The target is an HPt domain-containing protein from a Bacteroidota bacterium.

Target sequence: MGVINKVQFTETFQYFDNEIVVEIIDIFLNEYPKRIEDLTKSINDVDYDNLKFNSHSIKGVIANFVAPDVEHQAKELEMMGSEKNMDGVNELFESFKISSAALVEELRELKEQYI

Starting nanobody, numbered sequentially along the chain: QVQLQESGGGLVQAGGSLRLSCAASGSISEYQLMGWYRQAPGKEREFVAGILRFGLALYADSVKGRFTISRDNAKNTVYLQMNSLKPEDTAVYYCAVENRSAKKYNFYNPESYEYWGQGTQVTVSS

Backbone model:
Amino acid sequence: MGVINKVQFTETFQYFDNEIVVEIIDIFLNEYPKRIEDLTKSINDVDYDNLKFNSHSIKGVIANFVAPDVEHQAKELEMMGSEKNMDGVNELFESFKISSAALVEELRELKEQYI
Amino acid sequence: QVQLQESGGGLVQAGGSLRLSCAASGSISEYQLMGWYRQAPGKEREFVAGILRFGLALYADSVKGRFTISRDNAKNTVYLQMNSLKPEDTAVYYCAVENRSAKKYNFYNPESYEYWGQGTQVTVSS
Repeated sequence: MGVINKVQFTETFQYFDNEIVVEIIDIFLNEYPKRIEDLTKSINDVDYDNLKFNSHSIKGVIANFVAPDVEHQAKELEMMGSEKNMDGVNELFESFKISSAALVEELRELKEQYI
Repeated sequence: QVQLQESGGGLVQAGGSLRLSCAASGSISEYQLMGWYRQAPGKEREFVAGILRFGLALYADSVKGRFTISRDNAKNTVYLQMNSLKPEDTAVYYCAVENRSAKKYNFYNPESYEYWGQGTQVTVSS
């Protein structure tokens, strides 16, 4: 069970030095806790603008790793911010946290192939 | 071939901000690697920031937390927002786009970039 499209991941990164792929992965892994904190705060504060902004940001970063289901959930959170609608946001965010944590673990595993 | 033109440089006092733009003559949407470099008088051109096609960014240690690179593929433009500027940021800033003939990409290696802009001067007074 995996969230990353491994074929497209390899195609995306095949021309990068291995150490650069490791660095790209590490940047996301290091930023991930803060990104989750910022999303949590946006939802708790009912801050539509920051929900939209932070969801858009993590969606873009996730797109680089080719995890389409995780990316889609980030897009849904972004749309909730844009539409100023928090109905169902807690269920969506809990699901997003689960799938994005799976992405984090898959990236940890993939990184070892580049070390 | 793509041509790159930087703008937004100028003179600013320390602690100030500038926003640089890099306009491309054609589509940048298929380029995985774009970046900003700078060159101070008497020094080698050095990496400042790089950005992937979908927005993941890397920064030189000297600019982390102060500079933000962004990329608008629809407008064929790359930006560098520079905050909390210091005199040591004084340099000509160059925008660059990947060398598709490069054997392996490395953001920090100028050989990973094929097309370079003409540069825009940033001067930070104390």

Every structure and outcome here comes from prediction, and none has been measured.

Problem: Trial 1 changes the binder's leucine 58 to aspartate. This CDR2 leucine rests against target Glu23 and Ile27. What does the change do to predicted affinity?

Solution: It lowers it sharply, and the starting design remains the parent. No reliable binding arrangement emerges. Aspartate probably both gives up nonpolar contact with Ile27 and repels Glu23.

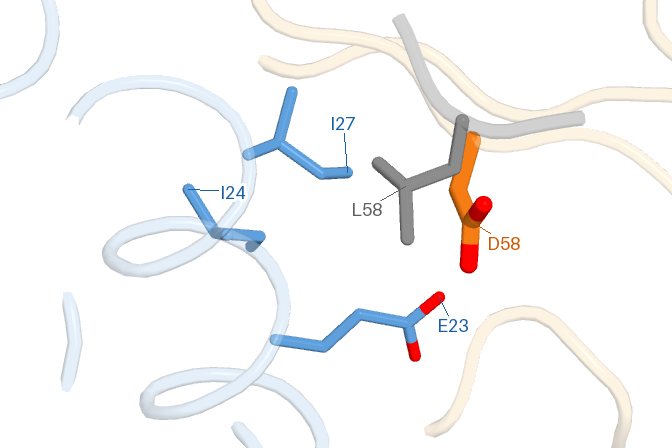
Leucine 58 to aspartate near target Glu23, Ile24 and Ile27, with the old side chain gray, the new one orange and target residues blue. Dashes in these pictures mark polar contacts in a single prediction; the text follows the consensus of the predictions, so the two can differ.

Problem: Trial 2 changes lysine 104 to methionine in CDR3. The lysine hydrogen-bonds to the backbone of target Gln14 and touches Asp17. Is the variant predicted to retain less affinity than the parent?

Solution: Yes, it retains less and is dropped. Methionine still touches Asp17, but the hydrogen bond disappears, and binder Leu56 loses target Ile27. A polar side chain may suit this target loop better.

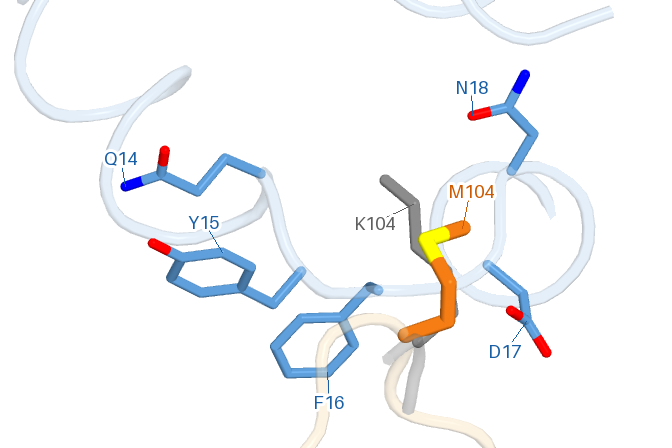
Lysine 104 to methionine beside target residues Gln14 through Asn18.

Problem: Trial 3 changes tyrosine 105 to phenylalanine in CDR3. The tyrosine lies against target Tyr15 and Phe16 and forms backbone-to-backbone hydrogen bonds with Tyr15 and Asp17. Is this a predicted upgrade for binding?

Solution: No, it's a sideways move, and the parent stays. Phenylalanine preserves all these contacts, while binder Asn106 adds packing against target Asp17. The tyrosine hydroxyl appears dispensable.

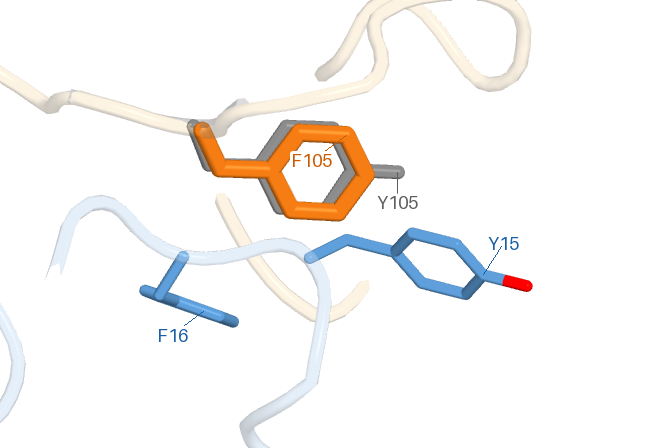
Tyrosine 105 to phenylalanine beside target Tyr15 and Phe16.

Problem: Trial 4 changes asparagine 106 to arginine in CDR3. The asparagine hydrogen-bonds to target Asp17 and Glu19 and touches Ile20. If the parent acquires this change, which way is binding expected to move?

Solution: Steeply downward, so it is rejected. The complex cannot be modelled with confidence. Although its charge complements the target's acids, arginine may be too long to reproduce asparagine's close hydrogen bonds.

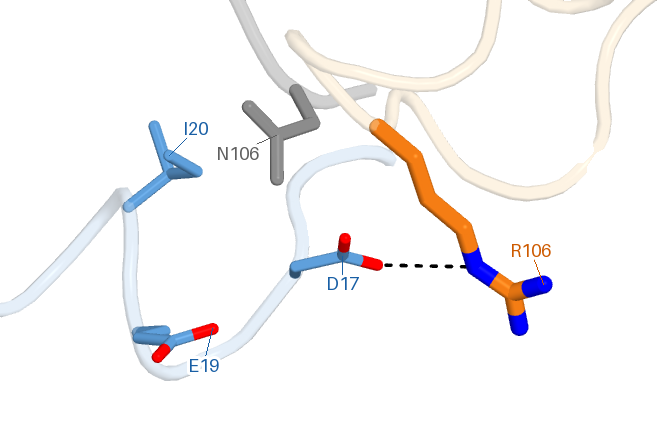
Asparagine 106 to arginine near target Asp17, Glu19 and Ile20.

Problem: Trial 5 changes leucine 56 to tyrosine in CDR2. The leucine nestles among the target's helical residues Ile24, Ile27, Val61 and Phe65. Is the binder predicted to become stickier?

Solution: No, less sticky, and leucine stays. Tyrosine hydrogen-bonds to the target backbone at Ile24 and Phe28 and reaches Asn64, but loses Phe65. Binder Leu52 also loses target Ile24, and binder Leu58 loses Glu23. The larger ring probably unsettles its neighbors, outweighing the new bonds.

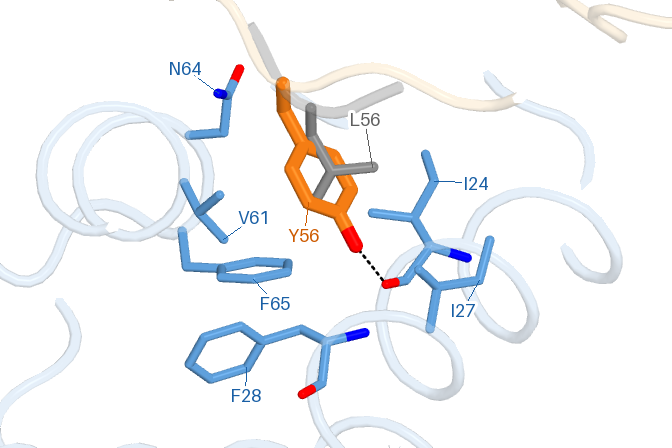
Leucine 56 to tyrosine among target Ile24, Ile27, Phe28, Val61, Asn64 and Phe65.

Problem: Trial 6 changes phenylalanine 107 to aspartate in CDR3. The ring covers target Ile20 and Ile24. What happens to predicted affinity?

Solution: It falls sharply, and the change is discarded. No convincing complex is found, plausibly because a small, charged group is a poor partner for two hydrophobic isoleucines.

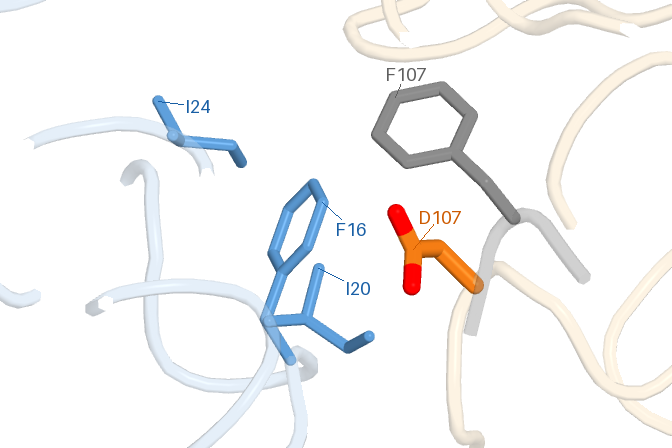
Phenylalanine 107 to aspartate near target Phe16, Ile20 and Ile24.

Problem: Trial 7 changes tyrosine 108 to arginine in CDR3. The tyrosine leans on target Ile20 and Glu23 and hydrogen-bonds to Glu23. Is the variant expected to retain less affinity than the parent?

Solution: Yes, it retains less, so tyrosine stays. Arginine forms a salt bridge with Glu23 but gives up the ring's packing. The charge pair apparently cannot repay that loss.

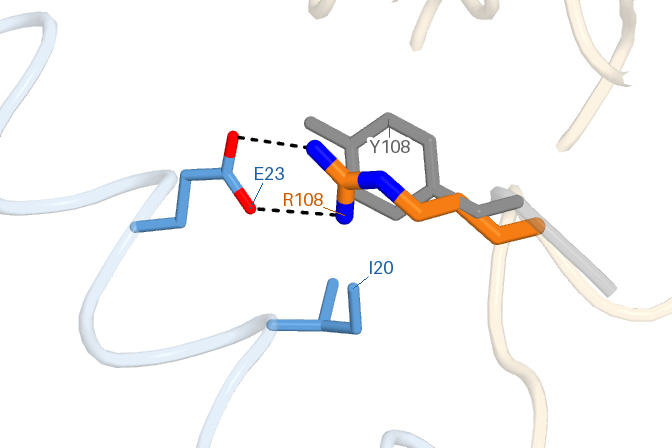
Tyrosine 108 to arginine beside target Ile20 and Glu23.

Problem: Trial 8 changes asparagine 106 to leucine, replacing the CDR3 residue that touches target Ile20 and hydrogen-bonds to Asp17 and Glu19. Is this a predicted upgrade for binding?

Solution: No, it's a large downgrade and is dropped. The binder has no dependable placement. Leucine is near asparagine's size, but its side chain cannot hydrogen-bond. Together with the arginine result, this suggests the position needs both compactness and polarity.

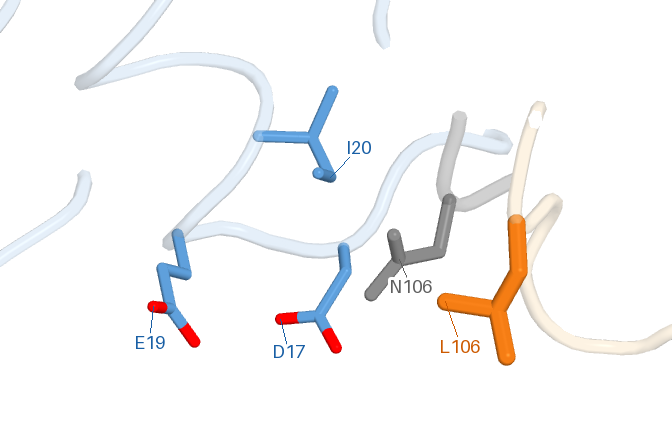
Asparagine 106 to leucine near target Asp17, Glu19 and Ile20.

Problem: Trial 9 changes leucine 58 to phenylalanine, at the CDR2 position touching target Glu23 and Ile27. If the parent acquires it, which way is binding expected to move?

Solution: Downward, and the parent stands. The ring keeps Ile27 but trades Glu23 for Ile24, while binder Leu56 loses target Phe65. Being hydrophobic seems insufficient here, perhaps because extra bulk disturbs Leu56.

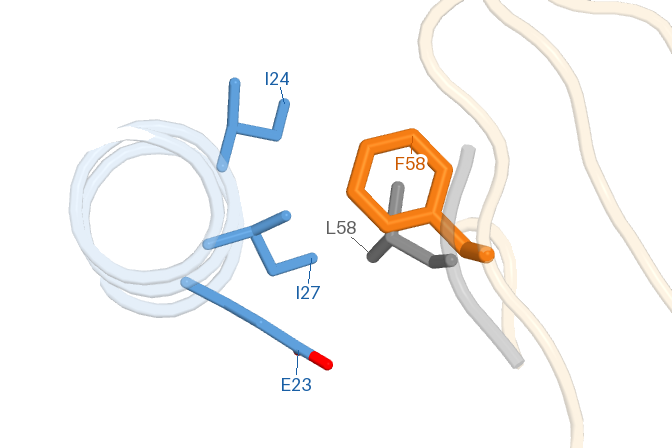
Leucine 58 to phenylalanine near target Glu23, Ile24 and Ile27.

Problem: Trial 10 changes leucine 33 to valine in CDR1. The leucine only grazes target Phe16. Is the binder predicted to become stickier?

Solution: Yes, stickier, and this variant becomes the parent. Valine makes fuller contact with Phe16. Its shorter side chain may let the target's ring settle more snugly against the binder.

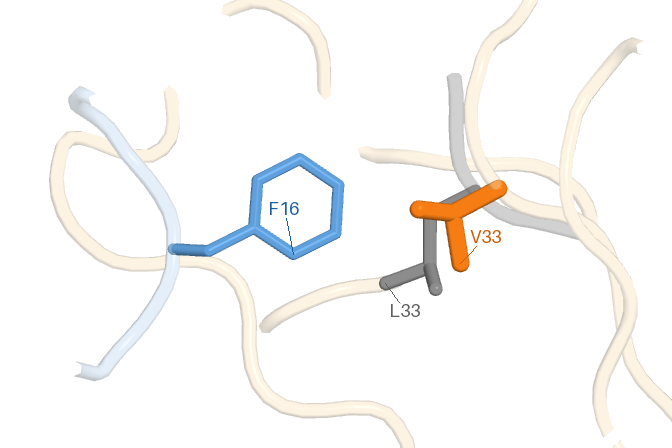
Leucine 33 to valine beside target Phe16.

Problem: Trial 11 changes arginine 53 to histidine in CDR2. The arginine has only marginal contact with target Asn64. What does the change do to predicted affinity?

Solution: It lowers it greatly, so the Val33 parent stays. Histidine's own contact is equally faint and does not explain the drop. Elsewhere, binder Phe107 gains target Phe16, but binder Phe54 loses its backbone hydrogen bond to Asn64 and binder Leu56 loses Ile27. Arginine may help hold CDR2 in shape.

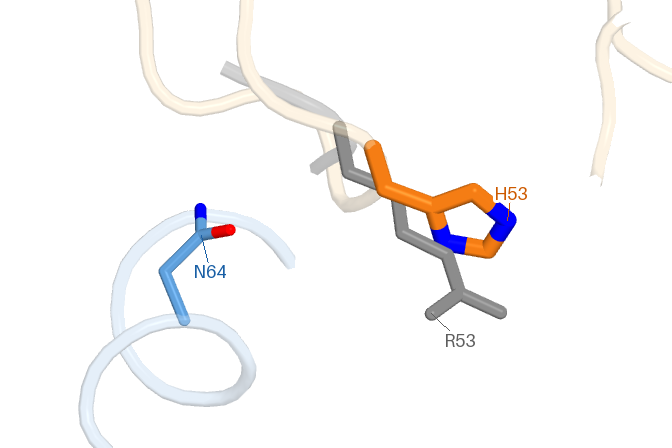
Arginine 53 to histidine near target Asn64.

Problem: Trial 12 changes leucine 58 to aspartate, this time in the Val33 parent. The CDR2 leucine still contacts target Glu23 and Ile27. Is the variant predicted to retain less affinity?

Solution: Yes, far less, and it is rejected. Again no trustworthy complex forms. Val33 presumably does nothing to relieve the mismatch of an acid facing a glutamate and an isoleucine.

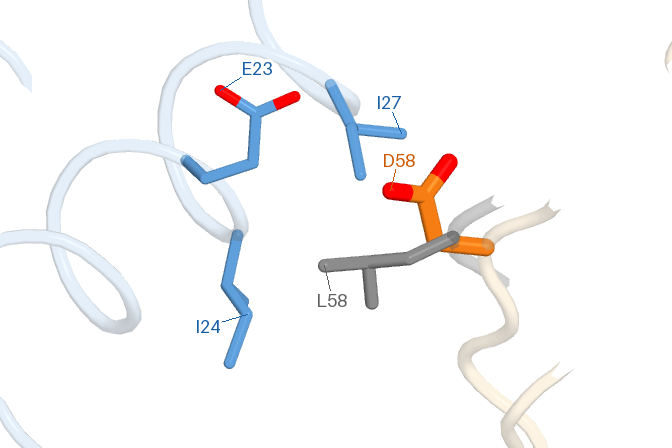
Leucine 58 to aspartate beside target Glu23, Ile24 and Ile27.

Problem: Trial 13 changes tyrosine 105 to lysine in CDR3. The tyrosine packs against target Tyr15 and Phe16, with backbone hydrogen bonds to Tyr15 and Asp17. Is this a predicted upgrade for binding?

Solution: Yes, a large one, and the new parent carries both Val33 and Lys105. Lysine preserves the packing and backbone bonds, so a ring is unnecessary. Binder Lys103 now touches target Tyr15, and binder Gln32 gains contact with Phe16. A flexible chain may let these neighbors close in, and positive charge may suit the acidic surroundings, though no salt bridge appears.

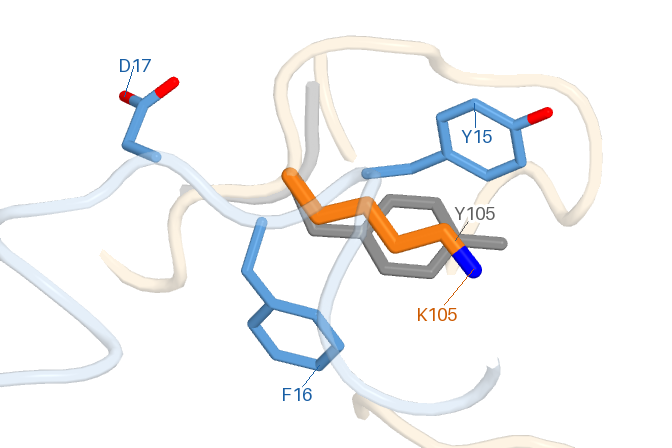
Tyrosine 105 to lysine beside target Tyr15, Phe16 and Asp17.

Problem: Trial 14 changes tyrosine 108 to asparagine. This CDR3 tyrosine contacts target Ile20 and Glu23, hydrogen-bonding to the latter. If the parent acquires the change, which way is binding expected to move?

Solution: Far downward, so it is discarded. The prediction finds no credible fit. Asparagine probably lacks both the ring's packing surface and the reach to Glu23 that arginine still offered.

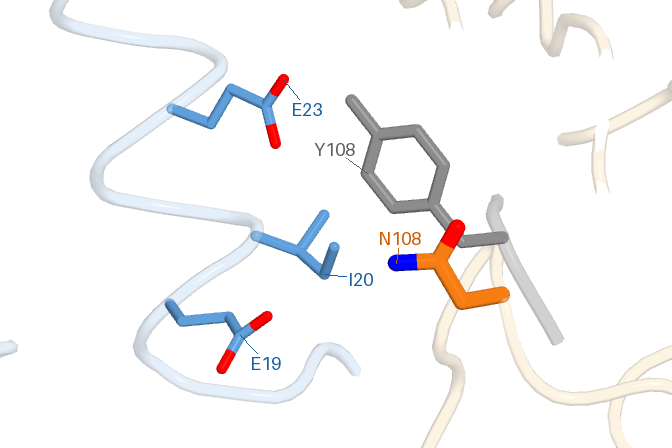
Tyrosine 108 to asparagine near target Glu19, Ile20 and Glu23.

Problem: Trial 15 changes lysine 104 to serine in CDR3. In the current parent, this lysine forms a backbone-to-backbone hydrogen bond with target Tyr15. Is the binder predicted to become stickier?

Solution: No, about equally sticky, and lysine is kept. Serine hydrogen-bonds to target Asp17 instead. Given methionine's decline in an earlier parent, polarity may matter more here than length or charge.

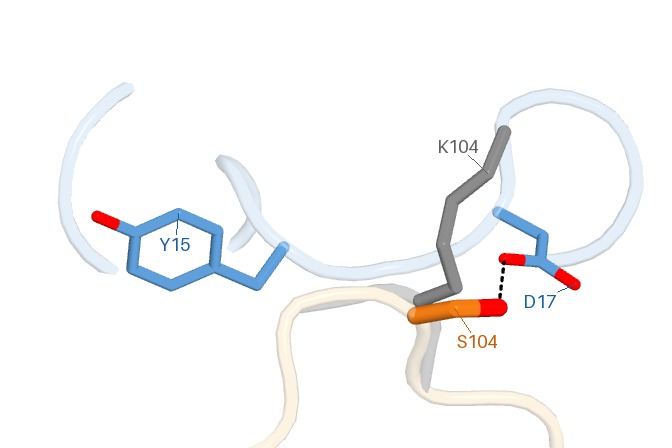
Lysine 104 to serine near target Tyr15 and Asp17.

Problem: Trial 16 changes phenylalanine 54 to leucine in CDR2. The phenylalanine lies over target Gly60, Ala63 and Asn64, with a backbone hydrogen bond to Asn64. What happens to predicted affinity?

Solution: It drops sharply, and the parent stays. Leucine loses Gly60 and the hydrogen bond. Binder Leu52 loses target Ile24 and Asn64, and binder Leu56 trades Ile27 for Asn64, although binder Lys104 gains a hydrogen bond to the Gln14 backbone. A flat ring probably fits the shallow surface at Gly60 and steadies CDR2.

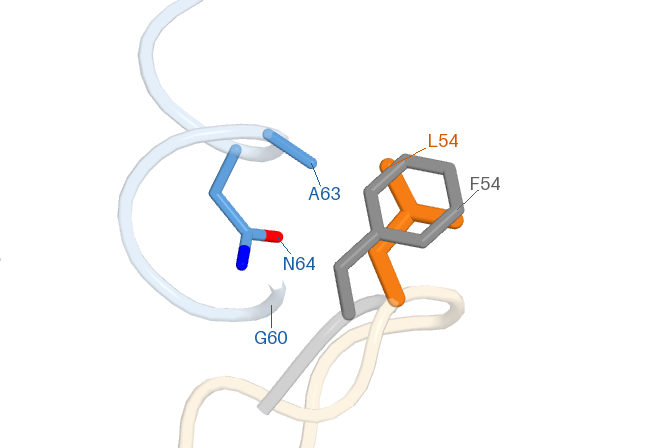
Phenylalanine 54 to leucine beside target Gly60, Ala63 and Asn64.

The best design combines leucine 33 to valine with tyrosine 105 to lysine. It is predicted to bind far better than the start, with a confidently modelled interface.

Final sequence: QVQLQESGGGLVQAGGSLRLSCAASGSISEYQVMGWYRQAPGKEREFVAGILRFGLALYADSVKGRFTISRDNAKNTVYLQMNSLKPEDTAVYYCAVENRSAKKKNFYNPESYEYWGQGTQVTVSS

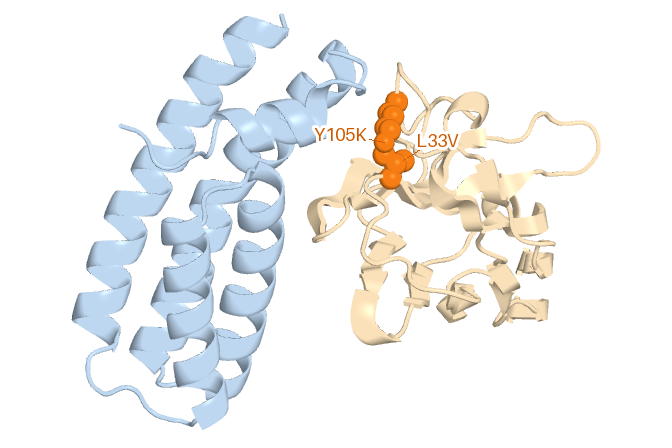
The final complex, with the target pale blue, the binder pale orange and the side chains that differ from the start as orange spheres.

On the target's helices, the predictions favor closely fitted hydrophobic side chains: binder Phe54 over target Gly60, leucines at binder positions 52, 56 and 58 around target Ile24 and Ile27, and binder Phe107 against Ile20. Binder Tyr108 supplies both packing and a hydrogen bond to target Glu23, while binder Arg53 appears to help indirectly.

Along the target loop from Tyr15 to Asp17, they favor backbone pairing with CDR3, a compact Val33 against target Phe16, lysine at binder position 105, a polar residue at 104 and asparagine at 106. They disfavor acids at binder positions 58 and 107, rings in place of Leu56 or Leu58, loss of the rings at 54 or 108, and a long or nonpolar side chain at 106.